Our target is a rubrerythrin diiron-binding domain-containing protein from Ignavibacteria.

Target (residues unprefixed): MSATVETRENIISILERAVQREIVSCAYYTEAADCACDPQVRSFLLQLAAMEEGHREQLVGRLGELRAQLEITGNINQMFQD

Starting antibody Fv (heavy chain H:, light chain L:, each numbered sequentially): VH: QVQLVQSGAEVKKPGASVKVSCKASGYSVTRSTMNWVRQAPGQGLEWIGWILFAYDLTKYNEKFKGRVTMTRDTSISTAYMELSRLRSDDTAVYYCATELMGPHIEEDYWGQGTLVTVSS VL: DIQMTQSPSSLSASVGDRVTITCKASQNIFNELAWFQQKPGKAPKALIYSASSLQSGVPSRFSGSGSGTDFTLTISSLQPEDFATYYCQQSLSVKFTFGQGTKLEIK

The two are predicted to dock like this:
Amino acid sequence: MSATVETRENIISILERAVQREIVSCAYYTEAADCACDPQVRSFLLQLAAMEEGHREQLVGRLGELRAQLEITGNINQMFQD
Amino acid sequence: QVQLVQSGAEVKKPGASVKVSCKASGYSVTRSTMNWVRQAPGQGLEWIGWILFAYDLTKYNEKFKGRVTMTRDTSISTAYMELSRLRSDDTAVYYCATELMGPHIEEDYWGQGTLVTVSS
Amino acid sequence: DIQMTQSPSSLSASVGDRVTITCKASQNIFNELAWFQQKPGKAPKALIYSASSLQSGVPSRFSGSGSGTDFTLTISSLQPEDFATYYCQQSLSVKFTFGQGTKLEIK
Repeated sequence: MSATVETRENIISILERAVQREIVSCAYYTEAADCACDPQVRSFLLQLAAMEEGHREQLVGRLGELRAQLEITGNINQMFQD
Repeated sequence: QVQLVQSGAEVKKPGASVKVSCKASGYSVTRSTMNWVRQAPGQGLEWIGWILFAYDLTKYNEKFKGRVTMTRDTSISTAYMELSRLRSDDTAVYYCATELMGPHIEEDYWGQGTLVTVSS
Repeated sequence: DIQMTQSPSSLSASVGDRVTITCKASQNIFNELAWFQQKPGKAPKALIYSASSLQSGVPSRFSGSGSGTDFTLTISSLQPEDFATYYCQQSLSVKFTFGQGTKLEIK
């Protein structure tokens, strides 16, 4: 019980780090696109930024699922302790 | 050149609050996190939390939950950490540290530190 | 939380020595490991990121190695300015954790 909850909390923190990286990567490509003179290079860099934003959305969705599972498990554990 | 400059030393009484600032220069703050780490006299490093400049997104060490608030003002490239209900064991040097991240690089830079002394 | 354990806690060495400091993680952290140097009264200075990548401006006598749970910082020929405390830190999770530190002293 405790080991399962701790494992999910660790995964949440790892995925939160992954979200952090996706946000920063998106900003990186957006800034590079703003500096690009060639329209084709700019468009490609914005494509990369959009990919990173898509990854962020997937990760946030997965985080939402995991957090909900942890909340349910915590409520069950609390009932047994009472 | 990447530089983090923190606000000056503070002396506080127990129960008060302190707000430490960290001004960044030499890089785009939207590509970075800002971490806060403290070091009590003679002790190791303790992570307090982080904030992203790009998003209003924070994470705090559970030890400090309810007592710490991290904010940022992207327009002046400045991050803030506020610690409330201060205790004597909160006496430490408080550091800001940024991670300058990209797809293939993850370098760290630290501010000079802010001594916060909590005494009666 | 991911625990980081350094060894040794302290080390005495002479200028010119080869020094090795180790860091163990309580779980697989892949290569998400950084090394920092701190001198008394100063802020920590980053040496290594991603286990083995040298931060800009750090002398080439510093190197990092390892992956998974076991990591090593090596100083190939110790210089007088290298006497300091060294910390490892994992960045796999947002809840950063540091090793307890290794104090490197002059023999």

Every structure and outcome here comes from computational prediction, not from an assay.

## Step 1

We begin with H:T33I, L:S91G and L:L92I. H:T33 rests against Q20, L:S91 makes a backbone hydrogen bond with R17, and L:L92 touches I14.

The predicted binding call is no change, so the starting design remains the current lead. Those contacts survive, and H:I33 also reaches V24, while H:M101 trades V24 for R21. The contacts may simply be redistributed.

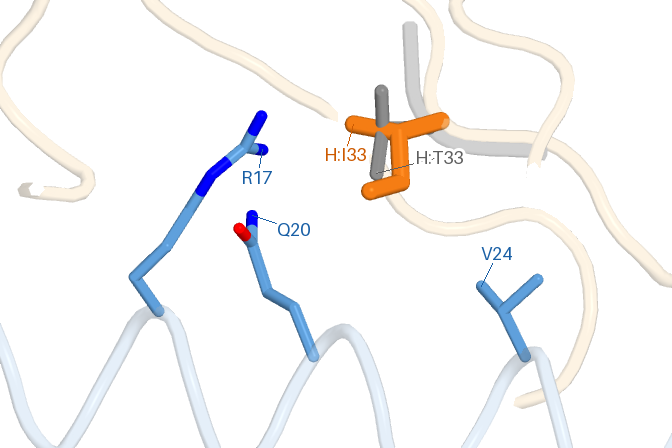
H:T33I beside R17, Q20 and V24, with the old side chain gray, the new one orange and target residues blue. Throughout, dashed lines are the polar contacts of just the one model drawn; the description keeps to bonds found in a majority of the models.

## Step 2

Next come H:P103M, H:E106D and L:S93A. H:P103 lies against Y28 and Y29, H:E106 forms salt bridges with R17 and R21, and L:S93 touches S13 and I14.

Our screen predicts weaker binding, and no reliable pose emerges. Perhaps the shorter aspartate cannot span both arginines, or the loop needs proline's rigidity.

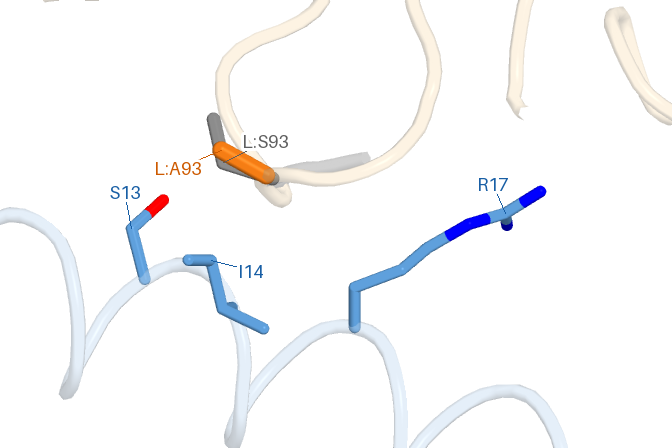
L:S93A with S13, I14 and R17.

## Step 3

Now consider H:L52F, H:A54G and L:L92Y. H:L52 sits against I23, H:A54 grazes it, and L:L92 contacts I14.

Under these swaps, predicted binding is far worse, with no trustworthy placement. Phenylalanine might crowd I23, and glycine might loosen the CDR-H2 loop.

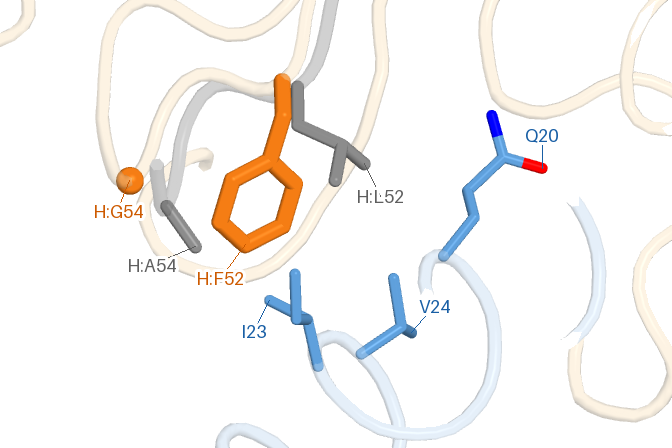
H:L52F and H:A54G, laid onto the earlier pose, with Q20, I23 and V24.

## Step 4

Here we have H:M101V, L:V94T and L:K95E. H:M101 touches V24. L:V94 nestles against S13, E16 and R17, with a backbone-to-backbone hydrogen bond to S13, which L:K95 only brushes.

Binding is expected to decrease, and the pose is uncertain. Threonine keeps valine's shape but adds polarity, which may suit this snug site poorly.

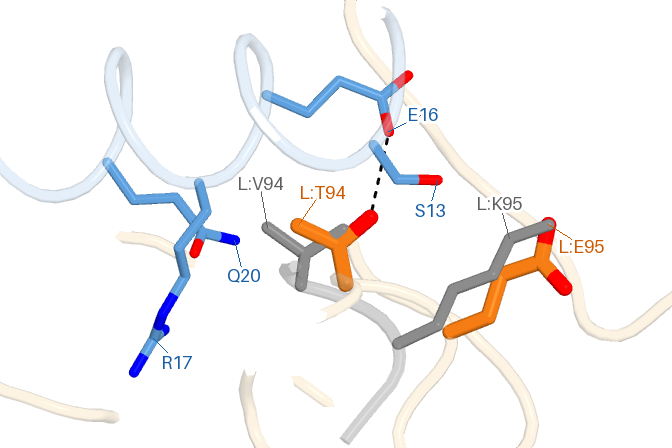
L:V94T and L:K95E with S13, E16, R17 and Q20.

## Step 5

We turn to H:E99D, H:M101Y and L:E32W. The glutamates pair with R17 and R21 respectively, and H:M101 meets V24.

The computed call is a large loss, without a dependable pose. Removing an acidic partner of R21 while adding two bulky rings is a plausible cause.

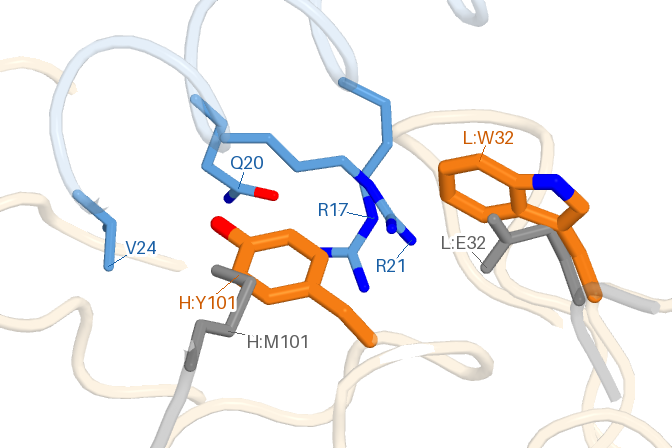
H:M101Y and L:E32W, laid onto the earlier pose, with R17, Q20, R21 and V24.

## Step 6

H:E99Q and L:E32D revisit those two salt bridges, alongside L:F96A, where the phenylalanine leans on R17.

The screen predicts weakened binding and cannot place the antibody confidently. R17 would lose both a countercharge and a supporting ring, which may explain the drop.

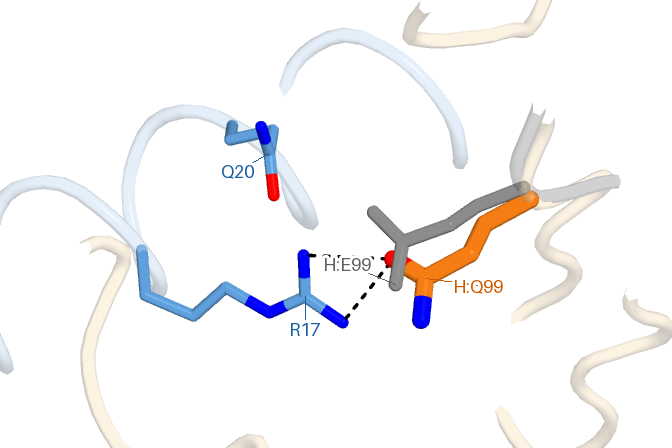
H:E99Q with R17 and Q20.

## Step 7

Now we try H:R31N, L:S91M and L:S93P. H:R31 stretches across A27, Y28 and E31, L:S91 bonds to R17 through the backbone, and L:S93 touches S13 and I14.

Modelled binding is much worse, and the pose is unresolved. Asparagine lacks arginine's reach and charge, and proline could distort CDR-L3.

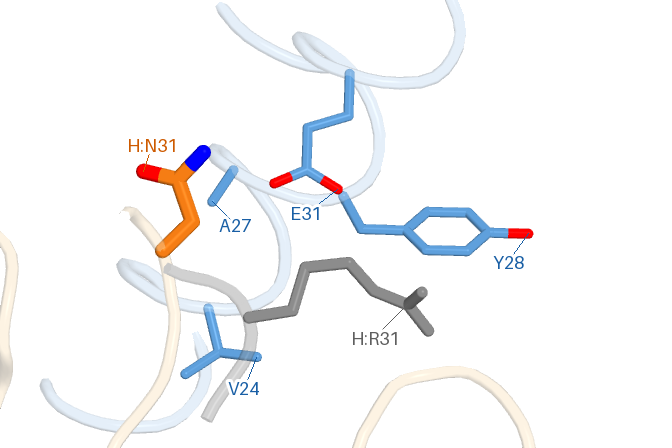
H:R31N, laid onto the earlier pose, with V24, A27, Y28 and E31.

## Step 8

Take H:Y55E, L:S91R and L:K95H. H:Y55 rests on I23, L:S91 has its backbone bond to R17, and L:K95 skims S13.

Binding is expected to increase, and this becomes the current lead, carrying all three swaps forward. H:E55 keeps I23 and adds a salt bridge to R56. L:R91 retains the backbone bond, though its charge sits near R17's, and L:H95 makes no lasting contact. Elsewhere, H:M101 gains R21, H:R31 loses A27 and H:P103 loses Y29. The new salt bridge is the likeliest explanation, but it is not tested alone.

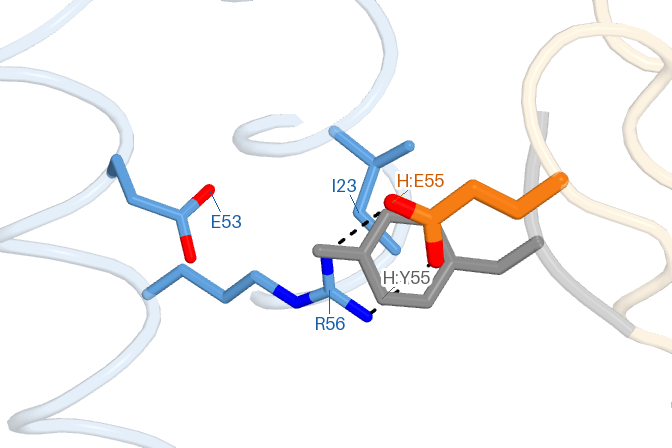
H:Y55E with I23, E53 and R56.

## Step 9

On that background come H:E99D, H:M101L and L:L92Y. The old residues pair with R17, lie against R21 and V24, and touch I14, respectively.

The predicted call is no change, and we keep the current lead. H:D99 holds the salt bridge and L:Y92 holds I14. H:L101 merely grazes Y28, but H:L100 now meets R17, Q20 and R21, perhaps compensating. So H:E99D and L:L92Y, seen in steps 5 and 3, can both be tolerated.

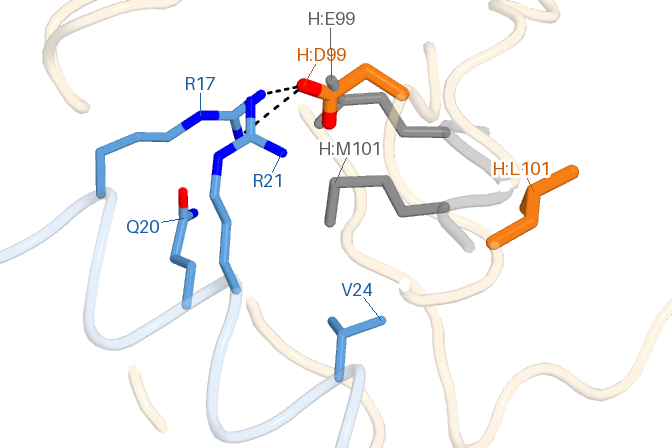
H:M101L and H:E99D with R17, Q20, R21 and V24.

## Step 10

Next are H:S28K, L:R91S and L:V94R. H:S28 hydrogen-bonds to E31, L:R91 has the backbone bond to R17, and L:V94 fits against S13, E16 and R17.

Our screen predicts much weaker binding, with no credible pose. Serine at L:91 allowed a pose earlier, so suspicion falls more on the other swaps, particularly a bulky positive charge at L:94 beside R17.

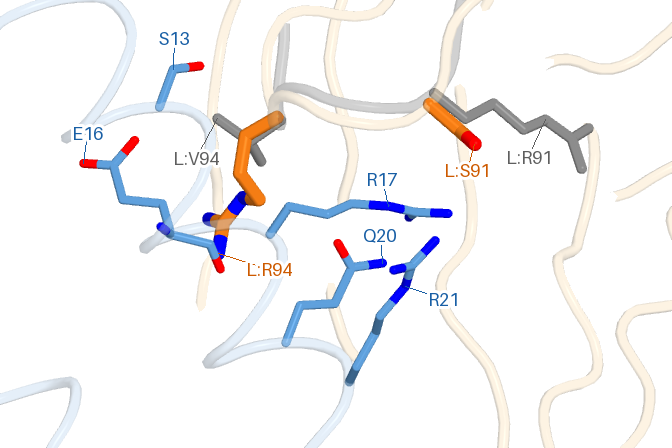
L:V94R and L:R91S with S13, E16, R17, Q20 and R21.

## Step 11

Consider H:R31D, H:W50D and L:L92M. H:R31 contacts Y28 and E31, H:W50 covers Q20, and L:L92 touches I14.

Predicted binding is far worse, and no convincing pose appears. Aspartate at H:31 could repel E31, while aspartate at H:50 gives up a broad packing surface.

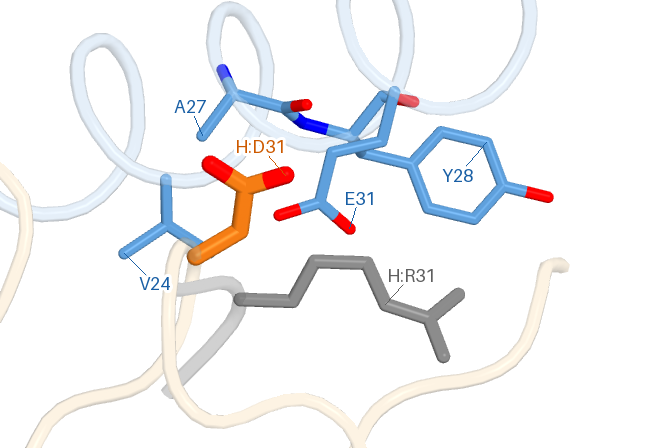
H:R31D, laid onto the earlier pose, with V24, A27, Y28 and E31.

## Step 12

Here the swaps are H:L52F, H:E55K and L:F96Y. Both heavy-chain residues touch I23, H:E55 also pairs with R56, and L:F96 rests on R17.

Binding is expected to fall, and the placement is unreliable. Lysine would turn attraction to R56 into repulsion, though phenylalanine at H:52, shared with step 3, is also suspect.

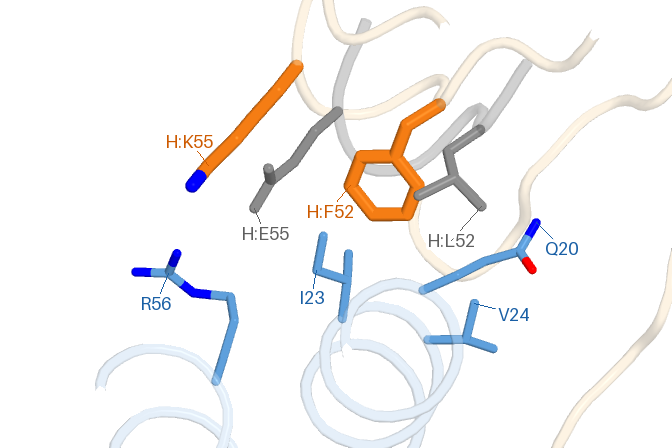
H:L52F and H:E55K with Q20, I23, V24 and R56.

## Step 13

We move to H:R31E, H:T33R and H:L52M. The old residues contact Y28 and E31, Q20, and I23, respectively.

The computed call is a loss, and the pose shifts. H:E31 touches A27 and makes a backbone hydrogen bond with Q20, H:R33 meets Q20 but approaches R17, and H:M52 moves to V19. H:S28 and H:T30 lose their hydrogen bonds to E31, and H:W50 slides from Q20 to E16. Like charges near E31 and R17 may drive the displacement.

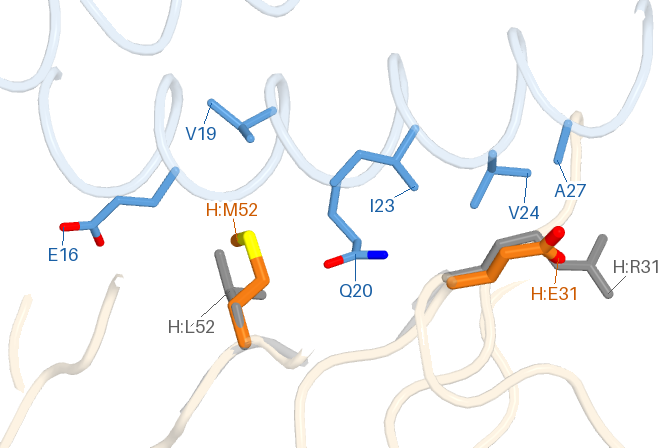
H:R31E and H:L52M, with the old binder laid onto the new pose, beside E16, V19, Q20, I23, V24 and A27.

## Step 14

Now come H:R31K, L:V94I and L:F96L. H:R31 touches Y28 and E31, L:V94 contacts S13, E16 and R17, and L:F96 supports R17.

The screen predicts essentially unchanged binding, so the current lead stands. H:K31 lies against A27 and Y28 and forms a salt bridge with E31. L:I94 keeps valine's contacts and reaches Q20, while L:L96 scarcely meets R17. H:L100 picks up R17, Q20 and R21 as H:M101 releases R21 and V24. Preserving charge and hydrophobic character probably lets these shifts balance.

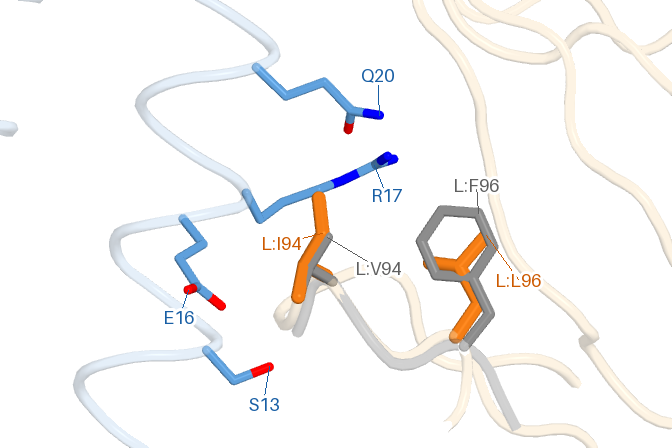
L:V94I and L:F96L with S13, E16, R17 and Q20.

## Step 15

Take H:A54V, H:D108W and L:L92Y. H:A54 brushes I23 and A27, H:D108 has no persistent target contact, and L:L92 touches I14.

Binding is expected to increase greatly, and all three swaps enter the current lead. H:V54 settles against A27, L:Y92 keeps I14, and H:W108 makes no stable target contact. H:R31 regains A27, and H:W50 adds a hydrogen bond to Q20. Valine may fill space near A27, and tryptophan might reshape CDR-H3 indirectly, but these modest contact changes do not fully explain so large a gain.

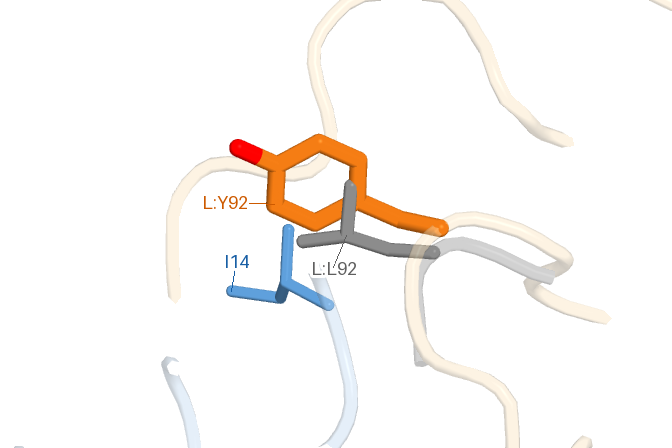
L:L92Y beside I14.

## What this target asks for

The best design comes from step 15, combining H:A54V, H:Y55E, H:D108W, L:S91R, L:L92Y and L:K95H. Its predicted binding is far better than the start's, with moderate confidence in the interface.

Final sequence: VH: QVQLVQSGAEVKKPGASVKVSCKASGYSVTRSTMNWVRQAPGQGLEWIGWILFVEDLTKYNEKFKGRVTMTRDTSISTAYMELSRLRSDDTAVYYCATELMGPHIEEWYWGQGTLVTVSS VL: DIQMTQSPSSLSASVGDRVTITCKASQNIFNELAWFQQKPGKAPKALIYSASSLQSGVPSRFSGSGSGTDFTLTISSLQPEDFATYYCQQRYSVHFTFGQGTKLEIK

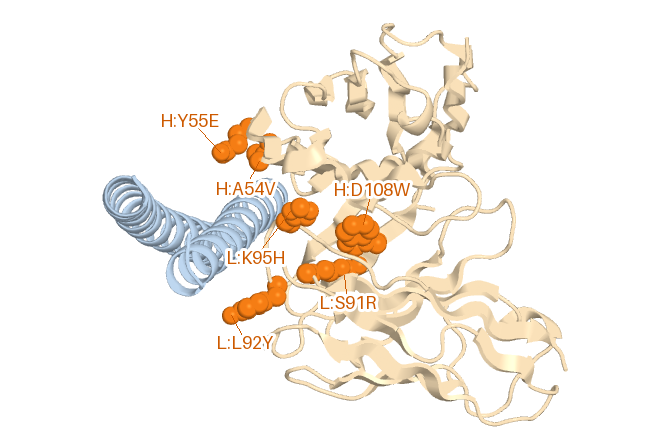
The final complex, target pale blue and binder pale orange, with side chains that differ from the start as orange spheres.

Because swaps come in groups, lessons about single positions are inferences. The predictions favor matching the charges on this helical surface: acids at H:99, H:106 and L:32 for R17 and R21, glutamate at H:55 for R56, and lysine at H:59 for E16. E31 suits arginine or lysine at H:31, plus hydrogen bonds from H:S28 and H:T30.

For packing, they favor tryptophan at H:50 on Q20, leucine at H:52 on I23, valine at H:54 on A27, methionine at H:101 by R21 and V24, and proline at H:103 on Y28. In CDR-L3, they favor valine or isoleucine at L:94, its backbone bonded to S13, and a hydrophobic residue at L:96 by R17. L:91 and L:92 accept more variety.

The predictions discourage acids at H:31, phenylalanine at H:52, positive charges at H:33, H:55 or L:94, and stripping the target's arginines of their acidic partners.